A valine on one of the target's strands sits amid the site studied here, with hydrophobic, acidic and loop residues around it. The target is a gamma-butyrobetaine hydroxylase-like N-terminal domain-containing protein from Ignavibacteria, and the binder is a nanobody. All structures and binding verdicts here are predictions, untested by experiment.

Target sequence: MLPITIKVKEGKFLFVEWDDKTTNAIKLKNLRHFCPCASCKSDREQYSKSYIPIFNDDQVTLSDIEVIGHYAVKIIWKDGHAAGIYEFGFLKQLSDKNQK

Starting nanobody: QVQLVETGGGLVQAGGSLRLSCAASGSSSSSDDMGWFRQAPGKEREFVATINLRSGTTYYADSVKGRFTISRDNGKNMVYLQMHSLKPEDTAIYYCAAFVYGKDSDPILEMYWGQGTQVTVSS

The two are predicted to dock like this:
């Protein structure tokens, strides 16, 4: 699967339209919280599943996005964090979670 | 709006070479990523190669590594696929693709496809 469009809505959501015409919304807070880089994974493993992080605005504001090969996007956050490579399947799974 | 036009397809004998070209026009920029996909009869469209235009990083499908080279022409919005050692299994319609990044505008990423060019490799 490939993303056809990616948009930021209301400064809060990443909206993705896929090549199968489905559309998904992902809260930017969740996108950051579940960053798949080694450092972010390690941090999550140290905390309980009920822990909800508090992010400042720069930590959850996109600065840039880059497609990696044909399988993922790299997300660059305004705070300078840029280590997360989100495979398209993982990105779609994040949108299936209940997001508030 | 971006338009992609492929050229250079044709009939070639196994072991031969072809060079495909893709011209991008419209709102595309040199910071866009471009690539090639292909679709053989009765199969799904599959990845061949991409080039990230910011870094110049290239990616290849395993089936074409060492035989195909993706490159670009600076300042002309052109991407090329140089194909060597062609095999009958390389027979497909080859599609140019572009990932266009929106700076400070919606959408932040948009993908475009060309119409395709036929490559036929005879044994």
């Amino acid at each position: 699967m490939l993303p056809i469009t990616i948009k930021v809505k209301e400064g809060k959501f990443l909206f993705v339209e896929w090549d199968d015409k489905t559309t998904n919304a992902i809260k930017l807070k969740n996108l950051r919280h579940f960053c798949p880089c080694a450092s972010c994974k390690s941090d999550r493993e140290q905390y309980s599943k009920s822990y909800i992080p508090i992010f400042n605005d720069d930590q959850v504001t996109l600065s840039d996005i880059e497609v990696i090969g044909h399988y993922a996007v790299k997300i660059i956050w305004k705070d300078g964090h840029a280590a997360g490579i989100y495979e398209f399947g993982f990105l779609k799974q994040l949108s299936d979670k209940n997001q508030k | 709006q971006v338009q992609l036009v492929e050229t250079g397809g044709g009939l070639v004998q196994a072991g031969g070479s072809l060079r495909l070209s893709c011209a991008a026009s419209g709102s595309s920029s040199s910071s866009d990523d471009m690539g090639w996909f292909r679709q053989a009869p009765g199969k799904e469209r599959e990845f061949v190669a991409t080039i990230n235009l910011r870094s110049g990083t290239t990616y290849y499908a395993d089936s074409v590594k060492g035989r195909f080279t993706i490159s670009r022409d600076n300042g002309k919005n052109m991407v090329y696929l140089q194909m060597h050692s062609l095999k009958p299994e390389d027979t497909a319609i080859y599609y140019c693709a572009a990932f266009v990044y929106g700076k400070d505008s919606d959408p932040i990423l948009e993908m475009y496809w060309g119409q395709g060019t036929q490559v036929t490799v005879s044994s």

Numbering runs sequentially along each chain, without an antibody scheme. At the start, the binder's CDR3 pairs backbone to backbone with target I4 and I6, and its CDR2 meets target D64, E66, I68 and G69. Its framework rests on target L2 and H70. Each step changes the binder and is compared with the best design so far.

## Step 1

Binder D33, in CDR1, only grazes target V67. True or false: with D33S, the binder is predicted to bind less well than the starting design?

False; predicted binding improves, and the change is kept. S33 packs against V67, whose backbone now hydrogen-bonds to binder D32 and N52 instead of Y101. Removing a charge beside this hydrophobic residue probably lets the loops settle closer.

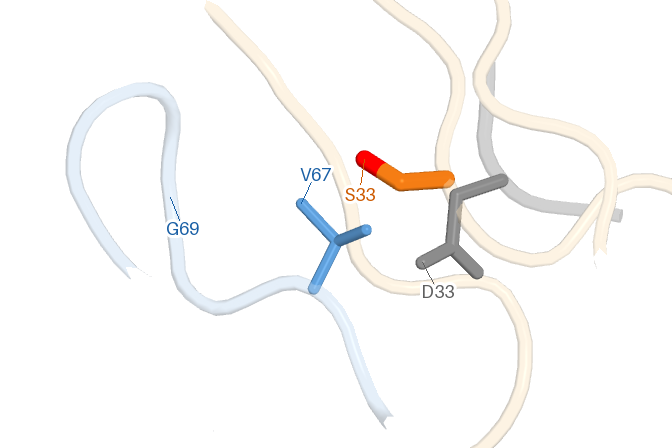
D33S beside target V67 and G69, with the old side chain gray, the new one orange and target residues blue. Throughout, dashed lines are the polar contacts of just the one model drawn; the text counts only contacts that most of the models share.

## Step 2

In what direction, if any, would D106S move binding? Binder D106, in CDR3, brushes target K7.

Downward, by prediction, so D106 stays. S106 has no steady contact, and binder P107 also loses K7. Lost charge attraction may contribute, though so faint a contact explains little.

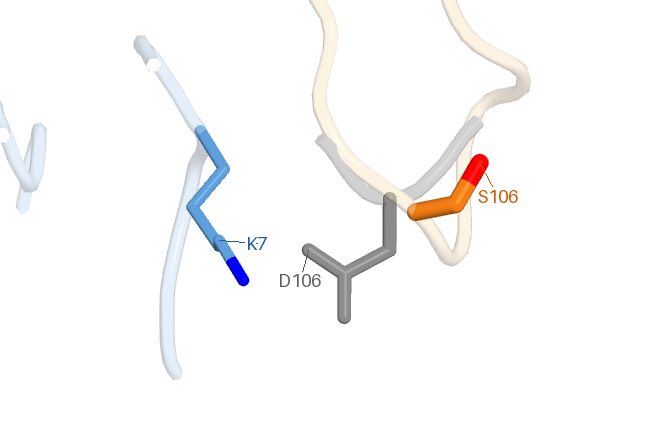
D106S near target K7.

## Step 3

Any binding benefit from N52R/I108T/E110R? Binder N52 hydrogen-bonds to target E66 and the V67 backbone, I108 pairs with and packs against target I6, and E110 lies on target T5.

None. The combination is a large predicted liability and is dropped. No reliable bound arrangement emerges. Arginine may be too long for the bonds N52 made, but no change is tested alone.

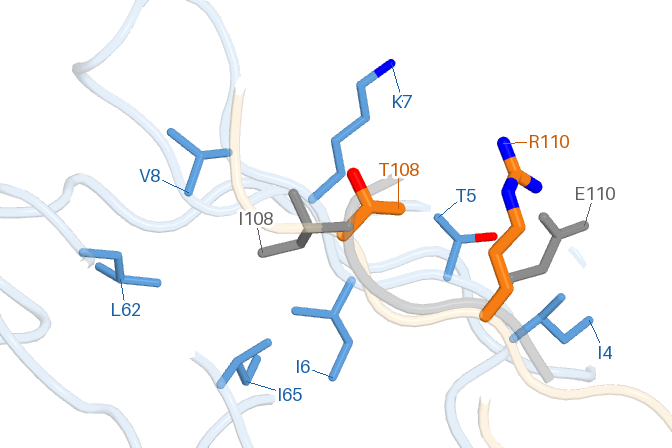
I108T and E110R with target I4 to V8, L62 and I65.

## Step 4

Does binding get worse or better with F99Y/D106G/M111L? Binder F99 rests on target P3 and V67, and D106 skims target K7. M111 packs against target L2 and I4 and pairs with the I4 backbone.

Better, the prediction says, and all three are carried forward. Y99 keeps the ring's packing and adds a hydrogen bond to the P3 backbone. L111 and G106 make the same contacts as their predecessors. The added hydroxyl is a plausible cause, although the credit cannot be divided.

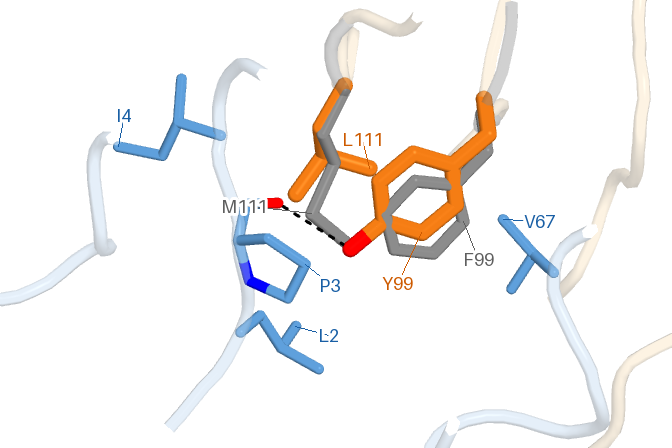
M111L and F99Y with target L2, P3, I4 and V67.

## Step 5

Is binding better after D32M, or not? Binder D32 lies against target E66 and V67 and hydrogen-bonds to the V67 backbone.

Not better; it is predicted to be about the same, so D32 stays. M32 gives up that bond but extends its packing to target I65, whose backbone loses bonds to binder R54 and Y101. The gains and losses may cancel.

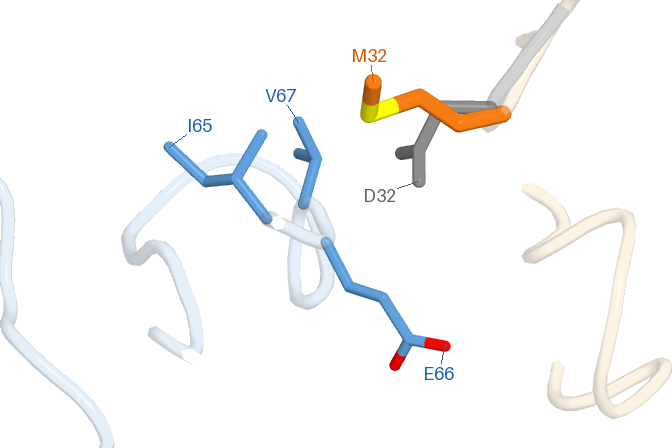
D32M with target I65, E66 and V67.

## Step 6

Does D32R/N52D/Y59N improve or worsen binding? Binder D32 and N52 both contact target E66 and V67, while Y59 covers target G69.

It worsens predicted binding and is set aside. R32 forms a salt bridge with target D64, but D52 loses the asparagine's hydrogen bonds, and N59 only grazes G69 and target Y71. The new charge pair apparently cannot repay those losses.

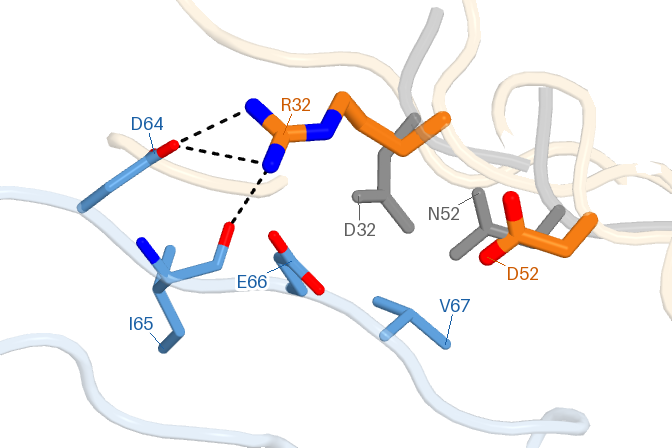
D32R and N52D with target D64 to V67.

## Step 7

True or false: D32Q/R54E/E110D weakens predicted binding? Binder D32 contacts target E66 and V67, and E110 touches target T5. R54 forms a salt bridge with target D64, bonds to the I65 backbone and packs on E66.

False; it is expected to bind about as well, and is not adopted. E54 has no steady contact, but Q32 hydrogen-bonds to the I65 and V67 backbones, and D110 to T5. Either these bonds compensate or the salt bridge matters little.

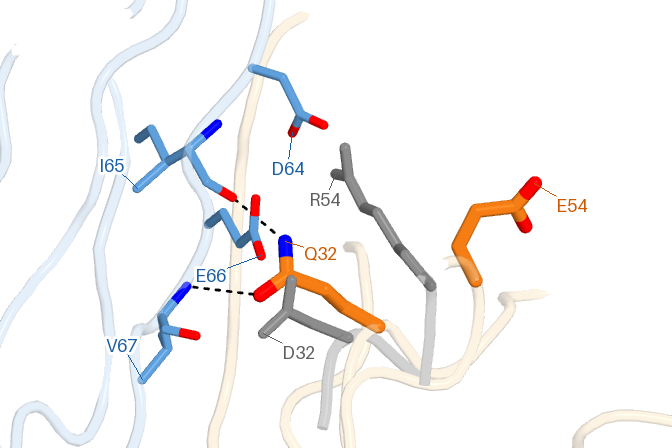
D32Q and R54E with target D64 to V67.

## Step 8

Which way, if any, would Y59K move binding? Binder Y59, in CDR2, lies on target G69.

Sharply downward in the prediction, so the tyrosine stays. K59 packs against target Y71 instead. Glycine has no side chain, so a flat ring can rest close against its backbone, a fit that flexible, charged lysine probably cannot match.

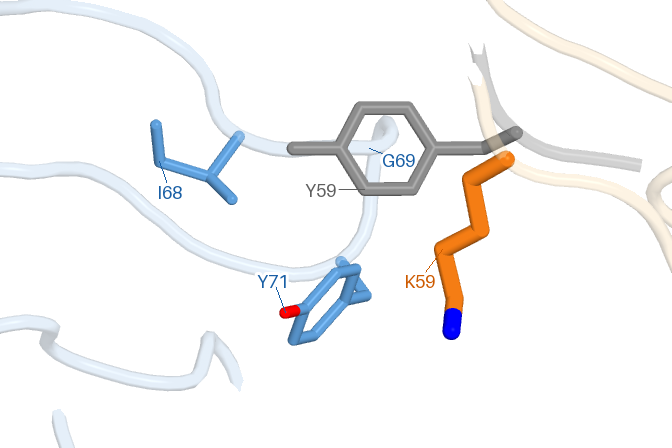
Y59K with target I68, G69 and Y71.

## Step 9

Is there any benefit from Y59I/Y99G/I108V? Binder Y59 covers target G69, and Y99 holds target P3 and V67. I108 pairs with target I6 and packs against I6 and I65.

None. Predicted binding is far worse, and the set is discarded. The binder shifts on the target: I59 hardly reaches I68 and G69, G99 has no steady contact, and V108 moves to target K7. Removing two aromatic supports at once is a likely cause.

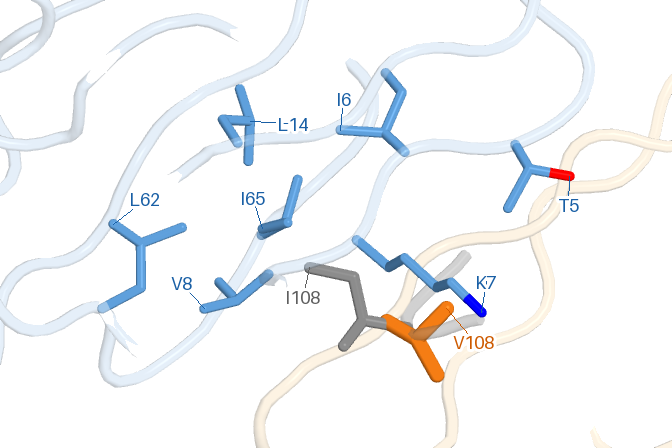
I108V with target T5 to V8, L14, L62 and I65.

## Step 10

Does the D32N/Y59P/Y101R variant bind worse or better? Binder D32 touches target E66 and V67, Y59 lies on target G69, and Y101 packs against target I65 and bonds to its backbone.

Worse, as modelled, so none is kept. N32 bonds to the I65 and V67 backbones, and R101 forms a salt bridge with target D64. P59, however, scarcely touches G69, and binder N52 loses its bond to E66. Given step 8, the missing ring is a reasonable suspect.

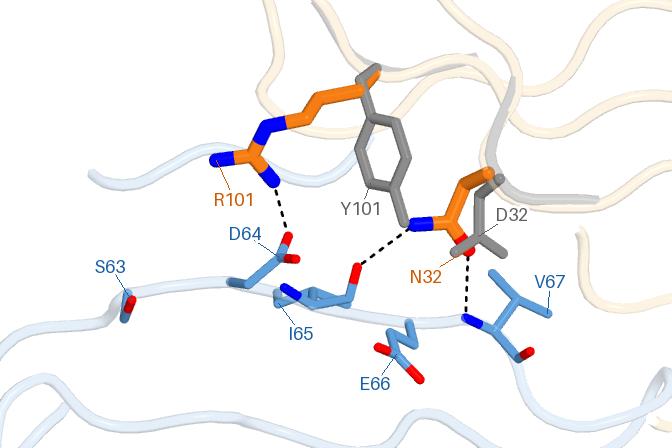
D32N and Y101R with target S63 to V67.

## Step 11

Is binding better after Y101D, or not? Binder Y101 meets target I65 through packing and a backbone hydrogen bond.

Not better; the prediction is essentially unchanged, and Y101 remains. D101 loses I65 and sits near the like charge of target D64, while binder S33 regains V67 and P107 regains K7. This tolerance suggests that position 101 carries little of the interface.

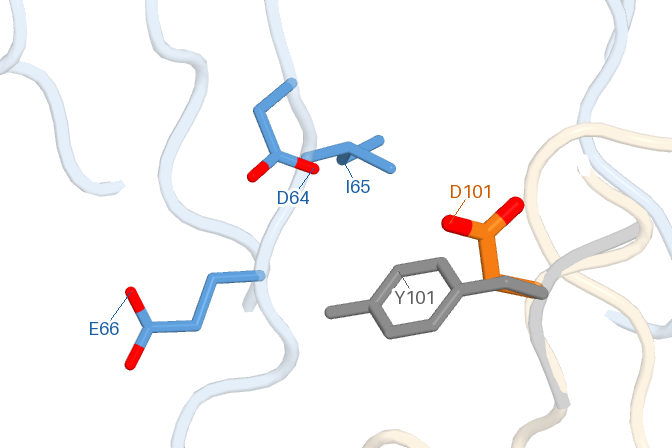
Y101D with target D64, I65 and E66.

## Step 12

Will D32T/P107L/E110R improve or worsen binding? Binder D32 contacts target E66 and V67, while P107 and E110 both rest on target T5.

Neither; it looks neutral in the prediction and is not adopted. T32 only brushes V67, L107 touches T5 and K7, and R110 stays on T5. Binder G106 gains a backbone bond to target V8, and R45 a salt bridge with target D19. These may offset bonds lost by binder N52 and R54.

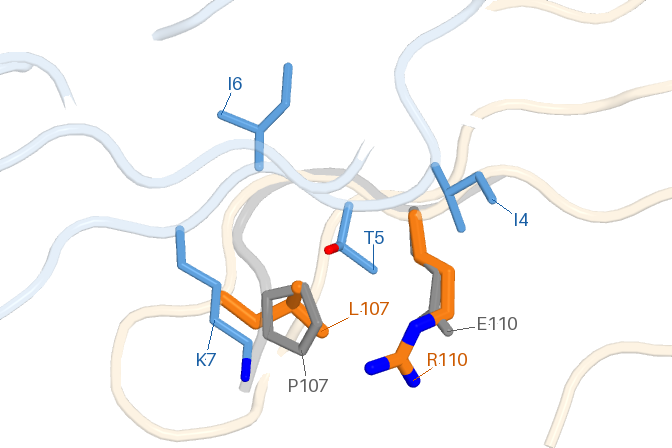
P107L and E110R with target I4 to K7.

## Step 13

True or false: with Y99K/P107I/L111F, the binder no longer matches the best design so far? Binder Y99 holds target P3 and V67, P107 touches target T5, and L111 fits against target L2 and I4.

True; predicted binding is far weaker, and the changes are dropped. No dependable complex is found. A charge at 99 and a bulkier ring at 111 could each disturb this hydrophobic patch, but their effects cannot be separated.

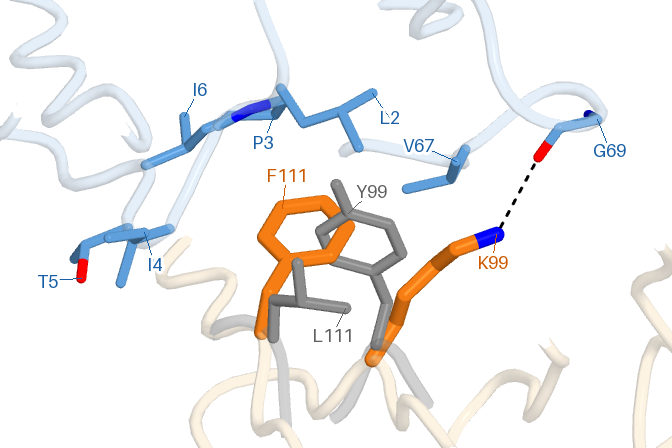
L111F and Y99K with target L2 to I6, V67 and G69.

## Step 14

In what direction, if any, does L109N shift binding? Binder L109 pairs with the backbone of target I6 and packs against both I6 and V67.

Downward, by prediction, so leucine stays. N109 keeps the backbone bond and the V67 contact but loses its packing on I6. A polar amide probably fills the space between these hydrophobic residues poorly.

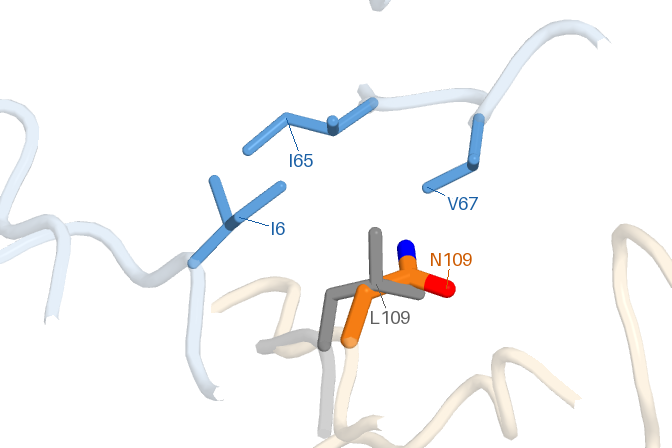
L109N with target I6, I65 and V67.

## Step 15

Any gain from Y101L/P107L/I108T? Binder Y101 contacts target I65, and P107 touches target T5. I108 pairs with target I6 and packs against I6 and I65.

Yes, a predicted gain, and all three are kept. CDR3 rearranges: L107 bonds backbone to backbone with target V8 and packs along target L62 to I65. T108 leaves I6 for K7, and L101 only skims D64 and I65.

Unlike proline, leucine has a backbone NH to donate, and its side chain suits L62 and I65. Yet P107L did not reach this patch in step 12, so the fit probably depends on the accompanying changes.

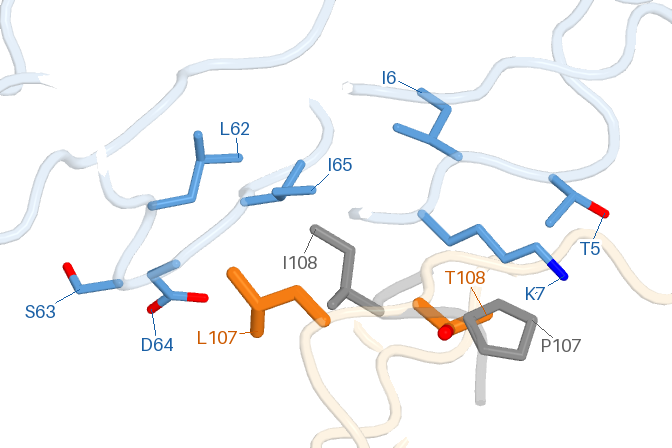
P107L and I108T with target T5 to K7 and L62 to I65, the old binder laid onto the new pose.

## Step 16

Does T108V make binding worse or better? Binder T108 leans on target K7.

Most likely neither, the prediction says, so threonine remains. V108 makes the same contact. The two side chains have similar shapes, which suggests that the hydroxyl adds little here.

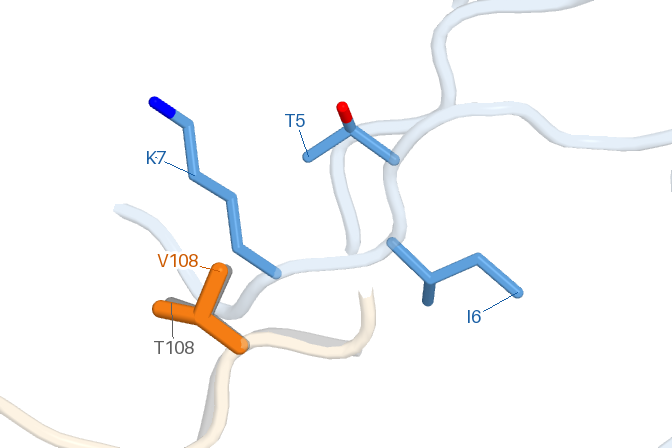
T108V with target T5, I6 and K7.

## Step 17

Is binding better after N52G/L107Q/L109P, or not? Binder N52 bonds to target E66 and V67. L107 pairs with target V8 and covers L62 to I65, while L109 pairs with target I6 and packs against I6 and V67.

No. It is predicted to be far worse, with no trustworthy docking, and is discarded. Proline cannot donate a backbone hydrogen bond, glycine removes the amide at 52, and glutamine makes 107 polar. Any of these could contribute.

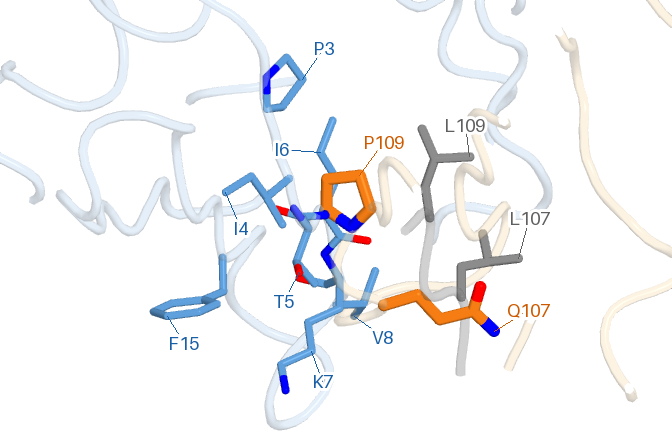
L109P and L107Q with target P3 to V8 and F15, the variant laid onto the earlier design's pose.

## Step 18

Does L107I improve or worsen binding? Binder L107 pairs with target V8 and lies along target L62 to I65.

Neither; the predicted effect is neutral, and leucine stays. I107 reproduces these contacts, so the patch seems to accept either branched hydrophobic side chain.

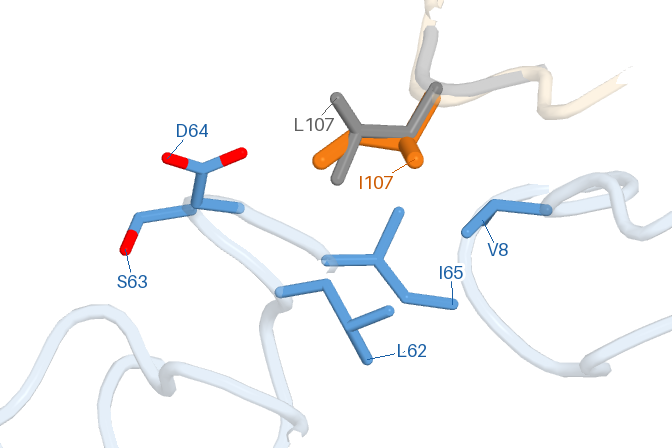
L107I with target V8 and L62 to I65.

## What this target wants

The best design overall comes from step 15 and carries D33S/F99Y/Y101L/D106G/P107L/I108T/M111L. It is predicted to bind far better than the start, with a confidently modelled interface.

Final nanobody: QVQLVETGGGLVQAGGSLRLSCAASGSSSSSDSMGWFRQAPGKEREFVATINLRSGTTYYADSVKGRFTISRDNGKNMVYLQMHSLKPEDTAIYYCAAYVLGKDSGLTLELYWGQGTQVTVSS

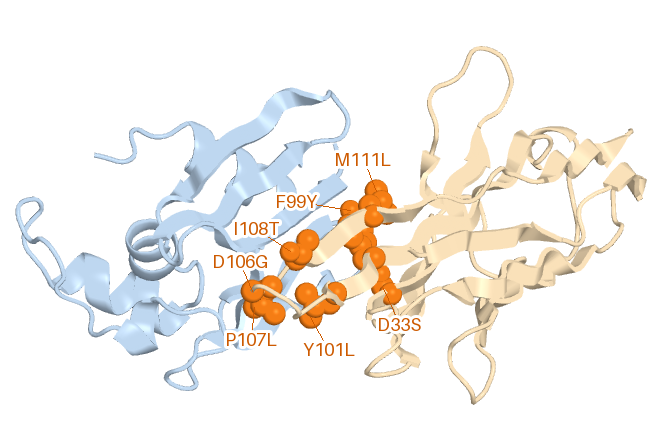
The whole final complex, with the target pale blue, the binder pale orange and side chains that differ from the start as orange spheres.

The predictions favor a CDR3 that pairs with the target's backbone, with binder 107, 109 and 111 meeting target V8, I6 and I4. These positions suit aliphatic side chains: leucine or isoleucine at 107, and leucine at 109 and 111.

They also favor binder tyrosines at 59, over target G69, and at 99, against target P3 and V67. A small, uncharged serine suits 33. Asparagine at 52 is worth keeping for its bonds to target E66 and V67, although it was never changed alone. Binder positions 32, 101 and 108 appear more forgiving.

The predictions argue against losing the ring at 59, putting a polar residue or proline at 109, or giving up packing and hydrogen bonds for a new salt bridge with target D64.